# Nanobody variants against nuclear protein SET

This nanobody covers a patch of nuclear protein SET where helices, strands and loops bring together aromatic side chains, a few lysines and exposed backbone.

Target sequence: MFEVKECKYGKGIFATRDIKKGELIHEAPVIIAPRTEYKYLKNTMFMDYVFWWGKDNKDCALALGYGSLFNHSYKPNALYKHDFERKTINFFAHTPIEAGEEILINYNYDPDDDSPIWFDLI

Starting nanobody, the first baseline: QLQLVESGGGLVQAGGSMRLSCAASGTIADLIMGWHRQAPGKQRELVAKINDDTANYDDSVKGRFTISRDNTKNTVYLQMNSLKVEDTAVYYCAAGFGFRGTIDYWGQGTQVTVSS

A model of the two together, with the target as the first chain:
């Protein structure tokens, strides 16, 4: 369904076939660290790769498999959803994705949220 | 839900100085804090951010602007010196945990106008 390639900002996830809107792309198991460990992560490169987790979005989740390799777009073709029961982050096509396209999520979670992120200067 | 309220903006002559403040409704000790600005017809841009004691600046303001924080007052500051007309913008306070670079909270902005 997809493959890892090198791109402008490091690694990226690219479709190897057409993907239909709503299709499950990847179910990423997560390792969860409690918020009390945030202070050890916040000055490391790993903060760029962890997701929020938990009721108040203050725990840290490292998405395993390919889950931490999806890049950002303000016009994403994919989205992600937390599954708190299964302890996964699941990635779905938001729009149809053609073979060869990069699969992109909005790091703000909501595909329509165009709020700036700290990375805009990179 | 953390609320951020900016103050200290206004009209200033080129070469002058101004200090912006951002008061938070709760603790900011664990947050990355920052200032963005948006000039007319331009996209909002990062001006400065501070994580603990480490500050980073856009090249256009480096040496002229200083970001600082007082965690006991839940307040972040932007000291702006040697102001230029190009610094005219709405300045927004921003805060977040920084998960995947995200910014979780925004203020409503304060206008800074630099006249020649």
């Amino acid at each position: 369904m997809f493959e890892v390639k090198e791109c402008k900002y490091g690694k990226g996830i690219f479709a190897t076939r057409d993907i239909k809107k709503g299709e499950l792309i990847h179910e990423a198991p997560v390792i969860i660290a409690p918020r009390t460990e945030y202070k050890y992560l916040k000055n490391t490169m790993f903060m760029d790769y962890v997701f929020w987790w938990g009721k108040d979005n203050k725990d840290c989740a490292l998405a395993l498999g390919y889950g931490s390799l999806f890049n950002h777009s303000y016009k994403p073709n994919a989205l992600y959803k937390h599954d708190f029961e299964r302890k996964t982050i699941n990635f779905f096509a938001h729009t149809p994705i053609e073979a060869g396209e990069e699969i992109l999520i909005n790091y703000n979670y909501d595909p329509d949220d165009d709020s700036p992120i700290w990375f805009d200067l990179i | 839900q953390l609320q951020l309220v900016e103050s200290g903006g206004g009209l200033v002559q080129a070469g002058g100085s101004m200090r912006l403040s951002c008061a938070a409704s709760g603790t900011i000790a664990d947050l990355i804090m920052g200032w963005h600005r948006q000039a007319p017809g331009k996209q909002r841009e990062l001006v400065a951010k501070i994580n603990d004691d480490t500050a980073n600046y856009d090249d256009s303001v480096k040496g002229r602007f200083t970001i600082s924080r007082d965690n006991t007052k839940n307040t972040v500051y932007l000291q702006m010196n040697s102001l230029k007309v190009e610094d005219t913008a709405v300045y927004y306070c921003a805060a977040g945990f920084g998960f995947r670079g995200t910014i979780d909270y925004w203020g409503q902005g304060t206008q800074v106008t630099v006249s020649s």

All structures and binding outcomes here are computer predictions of the interface, not measurements. Numbering is sequential along each chain rather than by an antibody scheme. Mutations come in pairs, so each outcome belongs to both.

## 1. Ile103 and Asp104

Tryptophan in place of Ile103 and isoleucine in place of Asp104, both in CDR3, leave predicted binding about the same. The new ring keeps contact with SET's Trp118 but not Ile117. Position 104 has no steady partner either way, which may explain its tolerance.

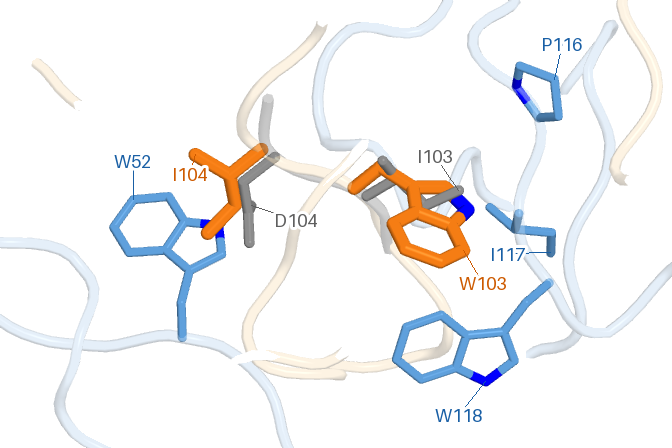
Tryptophan at 103 and isoleucine at 104 near SET's Ile117 and Trp118, with old side chains gray, new ones orange and target residues blue. Dashes in these pictures mark polar contacts in a single prediction; some don't hold up in repeat predictions, and the text doesn't count them.

## 2. Phe99 and Arg100

Leucine in place of Phe99 with tyrosine in place of Arg100 gives a poorer predicted binder. In CDR3, arginine hydrogen-bonds to the backbone of SET's Tyr49, Ser68 and Phe70. Tyrosine, with fewer donors, reaches only Phe70 of these, while leucine trades SET's Phe51 and Lys58 for Tyr38.

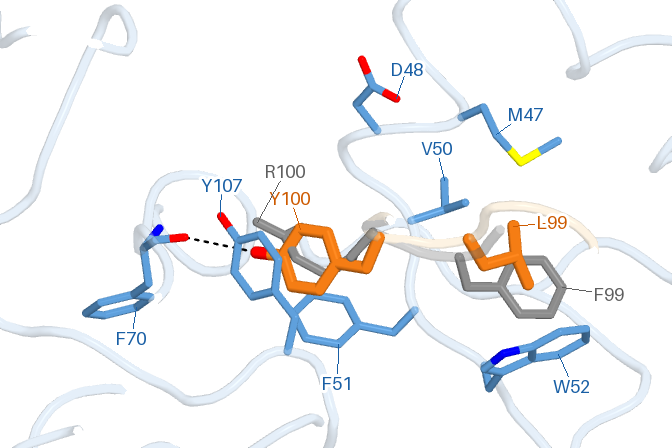
Leucine at 99 and tyrosine at 100 among SET's Phe51, Trp52 and Phe70.

## 3. Gly96 and Thr102

Tryptophan in place of Gly96 plus valine in place of Thr102 is predicted to be very harmful. No reliable complex emerges to explain it, though this CDR3 glycine grazes SET's Tyr38 and Trp118 and may leave no room for a ring.

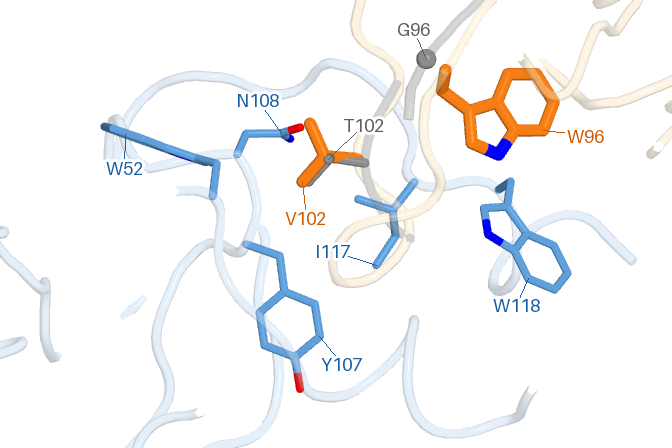
Tryptophan at 96 and valine at 102, with SET's Tyr107 and Trp118.

## 4. Ile32 and Asp104

With alanine in place of Ile32 and methionine in place of Asp104, the nanobody is predicted to bind more weakly. Alanine in CDR1 still meets SET's Trp118, presumably burying less of it, and methionine only brushes the target. The binder's Thr102 also loses its hydrogen bond to Trp118.

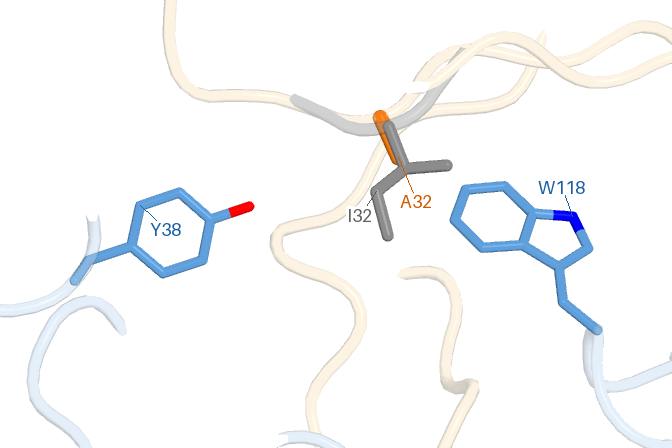
Alanine at 32 near SET's Tyr38 and Trp118.

## 5. Asn51 and Phe99

Isoleucine in place of Asn51 and tyrosine in place of Phe99 make a better predicted binder. In CDR2, isoleucine exchanges hydrogen bonds with SET's Lys42 and Asn43 for packing against Asn43. Tyrosine keeps the ring's largely hydrophobic contacts, adds SET's Tyr38 and hydrogen-bonds to its Lys58 backbone. Both mutations enter the baseline.

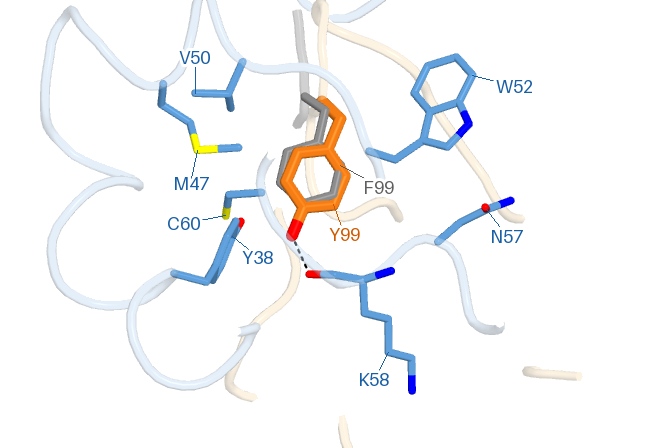
Tyrosine at 99 among SET's Tyr38, Trp52 and Lys58.

## 6. Lys49 and Tyr99

Predicted binding falls sharply with phenylalanine in place of Lys49 and lysine in place of Tyr99. Phenylalanine in CDR2 loses SET's Leu121 and a hydrogen bond to its Trp118 backbone. The new lysine bonds to target backbone but leaves SET's Phe51, and its charge probably suits these hydrophobic surroundings poorly.

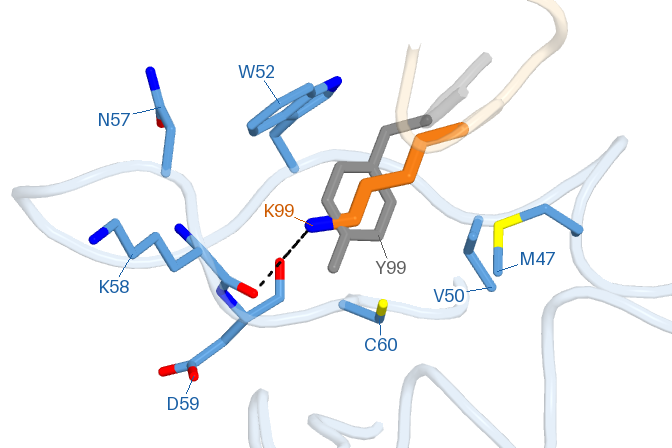
Lysine at 99 near SET's Trp52, Lys58 and Asp59.

## 7. Lys49 and Gly101

Tyrosine in place of Lys49 with methionine in place of Gly101 is predicted to be harmless, and the baseline stands. Tyrosine gives up lysine's hydrogen bond, while methionine in CDR3 settles against SET's Met47, Asp48, Trp118 and Phe119. Loss and gain may cancel.

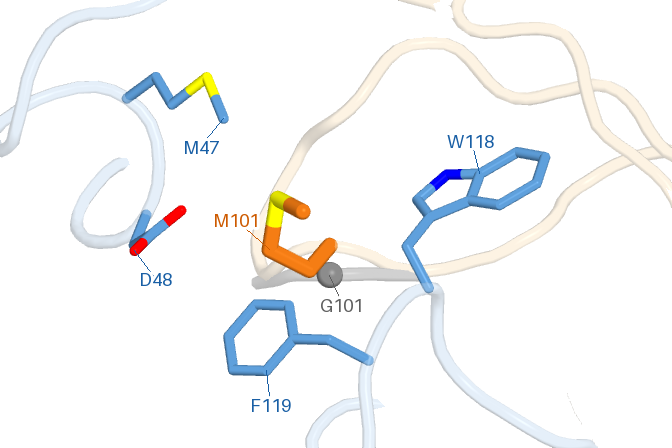
Methionine at 101 among SET's Met47, Asp48, Trp118 and Phe119.

## 8. Ile32 and Tyr99

Leucine in place of Ile32 and phenylalanine in place of Tyr99 weaken predicted binding. Leucine still touches SET's Trp118, but the ring without its hydroxyl loses SET's Lys58. The hydroxyl may help in this baseline, although leucine's different branching could also matter.

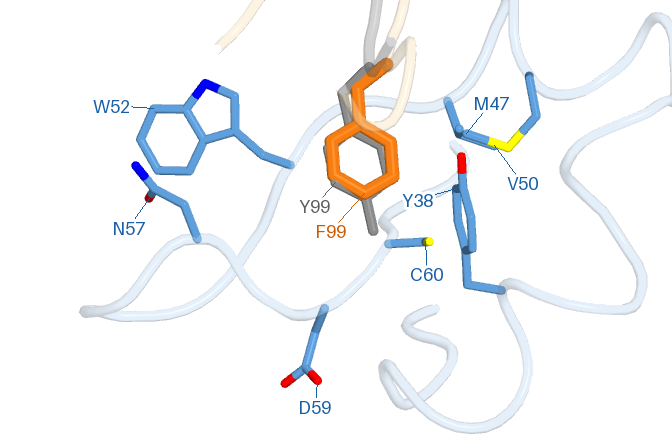
Phenylalanine at 99 beside SET's Tyr38, Val50 and Trp52.

## 9. Gly34 and Asp52

A far poorer predicted binder results from glutamate in place of both Gly34 and Asp52. Its placement is uncertain. Plausibly, glutamate at 34 in CDR1 crowds SET's Trp118, or the longer acid at 52 in CDR2 upsets the salt bridge to SET's Lys42.

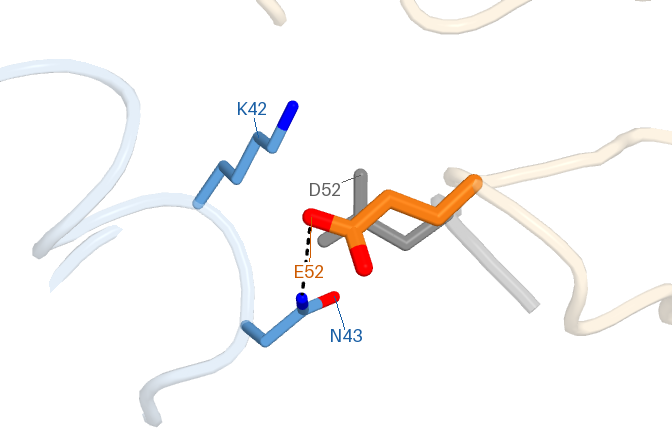
Glutamate at 52, with SET's Lys42 and Asn43.

## 10. Asp30 and Arg100

With tyrosine in place of Asp30 and glutamine in place of Arg100, the design is predicted to bind much more weakly. No dependable structure results. The CDR1 aspartate rests against SET's Tyr38 in the baseline, and short, neutral glutamine seems unlikely to reproduce arginine's hydrogen bonds.

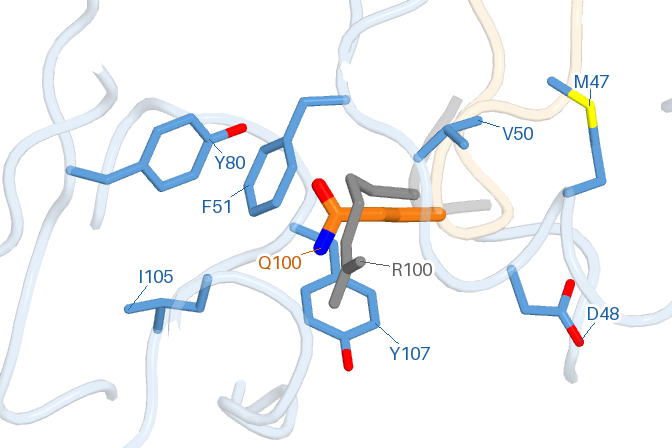
Glutamine at 100, with SET's Val50, Phe51 and Tyr107.

## 11. Ile32 and Asp52

Asparagine in place of Ile32 alongside glutamine in place of Asp52 is predicted to be strongly harmful. A polar amide now faces SET's Trp118, and neutral glutamine touches SET's Lys42 without a salt bridge. Either mismatch could be responsible.

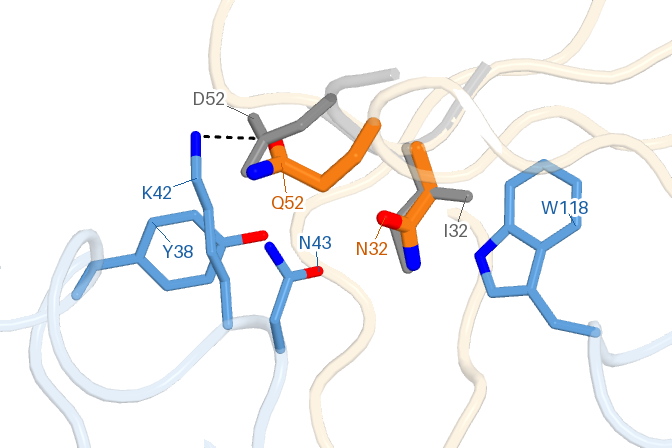
Asparagine at 32 and glutamine at 52 near SET's Trp118 and Lys42.

## 12. Phe97 and Tyr99

Glutamate in place of Phe97 and valine in place of Tyr99 yield a poorer predicted binder. Glutamate in CDR3 gains a salt bridge to SET's Arg35, but small valine no longer reaches SET's Tyr38, Lys58 or Cys60. The charge pair apparently cannot make up for two lost rings.

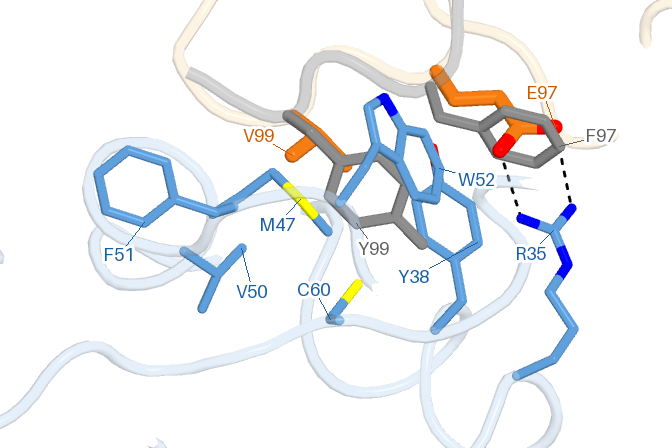
Glutamate at 97 and valine at 99 near SET's Arg35, Tyr38 and Trp52.

## 13. Asp30 and Tyr99

Binding is predicted to be far weaker with valine in place of Asp30 and leucine in place of Tyr99. Valine lets go of SET's Tyr38, and the binder's Phe97 loses its hydrogen bond there too. Leucine stays in the hydrophobic patch but misses SET's Phe51 and Lys58.

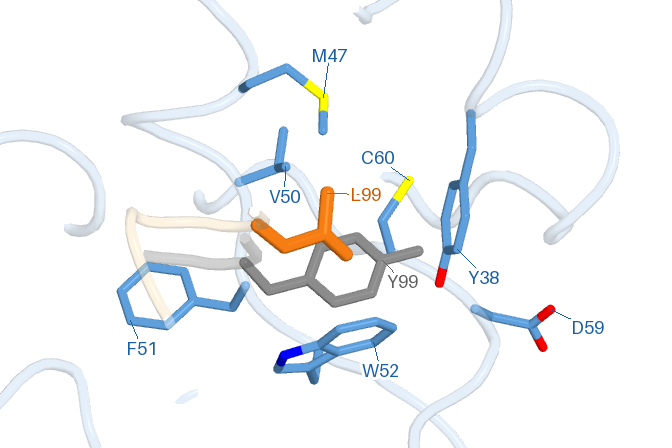
Leucine at 99 among SET's Met47, Val50 and Trp52.

## 14. Thr102 and Ile103

With proline in place of Thr102 and valine in place of Ile103, the nanobody is predicted to bind more tightly and becomes the baseline. Proline lies against SET's Trp52 and Asn108 and may stiffen CDR3, while valine keeps only SET's Trp118. The binder's Lys49, Asn56 and Arg100 gain hydrogen bonds to target backbone, though Tyr99 loses its own.

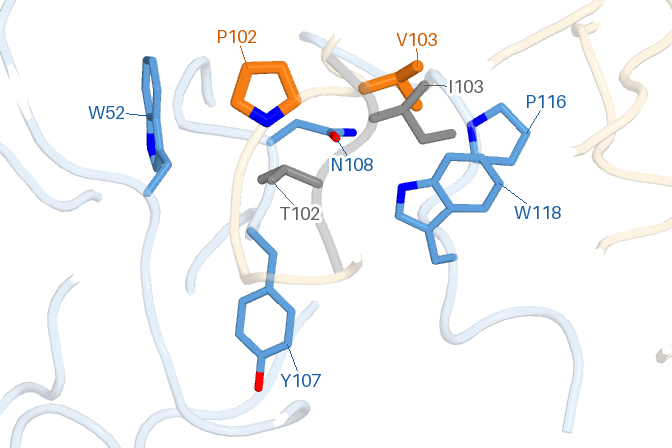
Proline at 102 and valine at 103 near SET's Trp52, Asn108 and Trp118, with the old binder overlaid on the new pose.

## 15. Ile51 and Gly101

Threonine in place of Ile51 plus leucine in place of Gly101 is predicted to do substantial harm. The complex cannot be modelled reliably. Methionine at 101 is tolerated in trial 7, but the baseline glycine now bonds to SET's Tyr107 instead of Trp118, perhaps leaving less room.

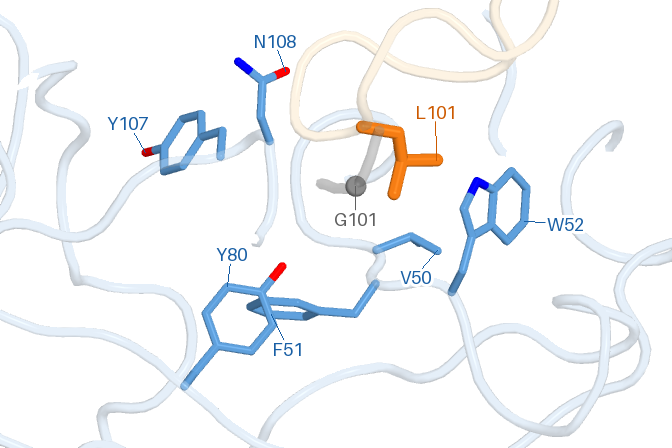
Leucine at 101, with SET's Trp52, Tyr107 and Asn108.

## 16. Tyr99 and Val103

Asparagine in place of Tyr99 and tyrosine in place of Val103 make a much poorer predicted binder. Asparagine abandons SET's Val50, Phe51 and Trp52 for Arg35 and Tyr38. The new tyrosine's hydrogen bond to SET's Pro116 backbone seems too little compensation.

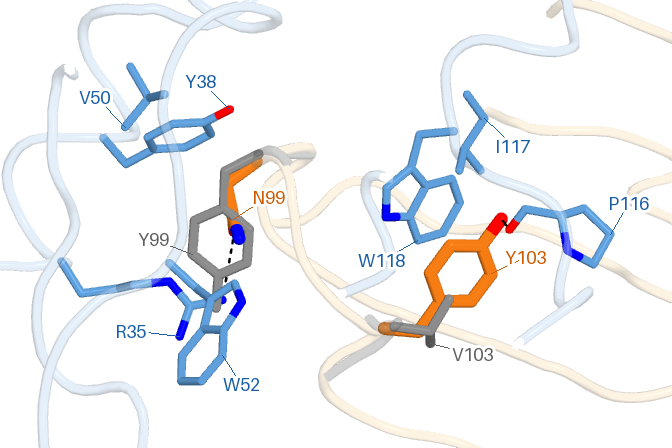
Asparagine at 99 and tyrosine at 103 near SET's Arg35, Tyr38 and Pro116.

## 17. Ile32 and Val103

Valine in place of Ile32 with isoleucine in place of Val103 is predicted to be helpful, and both are kept. Each position touches SET's Trp118 before and after, and the binder's Arg100 loses a hydrogen bond to SET's Tyr107, so the contacts do not explain the gain.

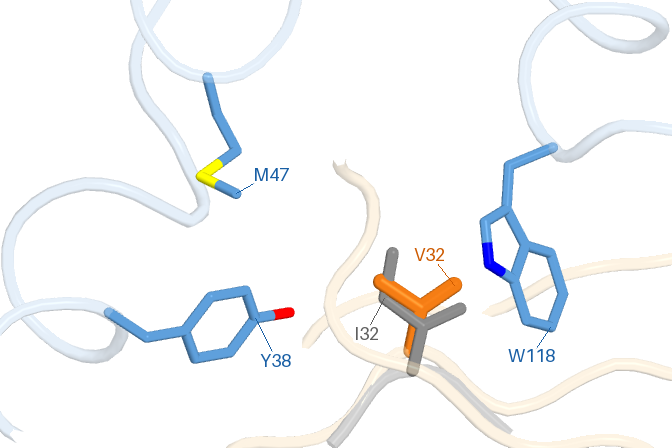
Valine at 32 near SET's Tyr38, Met47 and Trp118.

## 18. Lys49 and Tyr57

Threonine in place of Lys49 and phenylalanine in place of Tyr57 greatly weaken predicted binding. Threonine still touches SET's Trp118 and Leu121 but loses the hydrogen bonds to their backbone, probably for lack of reach. Either ring at 57, also in CDR2, only skims Leu121.

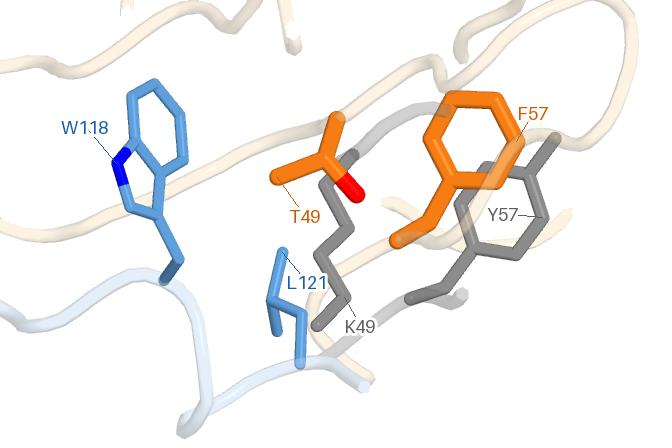
Threonine at 49 and phenylalanine at 57 beside SET's Trp118 and Leu121.

## 19. Asp30 and Arg100

Isoleucine in place of Asp30 with leucine in place of Arg100 is predicted to be severely harmful. There is no trustworthy pose, but hydrocarbon side chains can supply neither aspartate's salt bridge to SET's Lys42 nor arginine's side-chain hydrogen bonds.

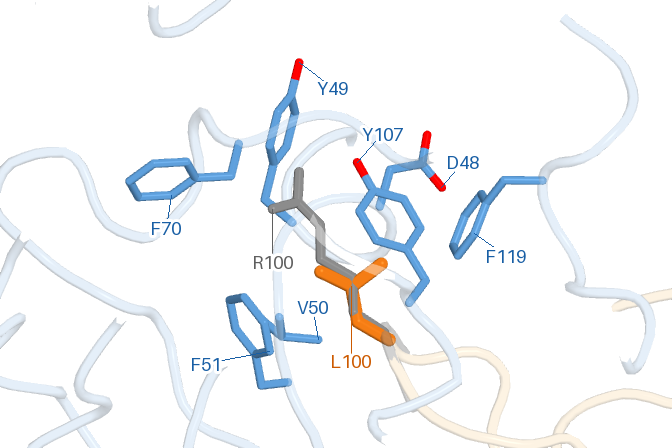
Leucine at 100, with SET's Asp48, Phe70 and Tyr107.

## What the predictions favor

The best design is the baseline from trial 17: QLQLVESGGGLVQAGGSMRLSCAASGTIADLVMGWHRQAPGKQRELVAKIIDDTANYDDSVKGRFTISRDNTKNTVYLQMNSLKVEDTAVYYCAAGFGYRGPIDYWGQGTQVTVSS

It differs from the start by Val32, Ile51, Tyr99 and Pro102, and is predicted to bind far more tightly, with a confidently modelled interface.

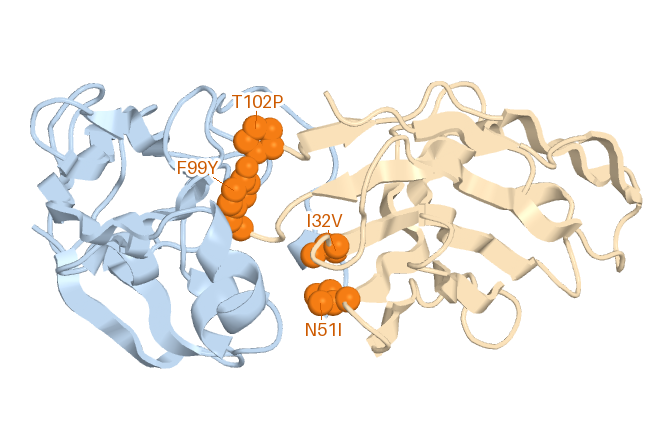
The final complex, with SET pale blue, the nanobody pale orange and side chains that differ from the start as orange spheres.

Although no mutation is tested alone, the predictions favor a CDR3 with Arg100 bonding to target backbone, Tyr99 covering SET's Val50, Phe51 and Trp52, and Phe97 against its Tyr38. Glycine at 101 and proline at 102 complete that stretch.

Around SET's Trp118, they favor branched hydrophobic residues at binder positions 32 and 103, plus a lysine at 49 long enough to reach the backbone. Aspartates at 30 and 52 complement SET's Lys42.

They disfavor replacing the binder's Arg100, non-aromatic residues at 99, alanine or a polar amide at 32, and bulk at glycines 34 and 96, or at 101 once proline follows it.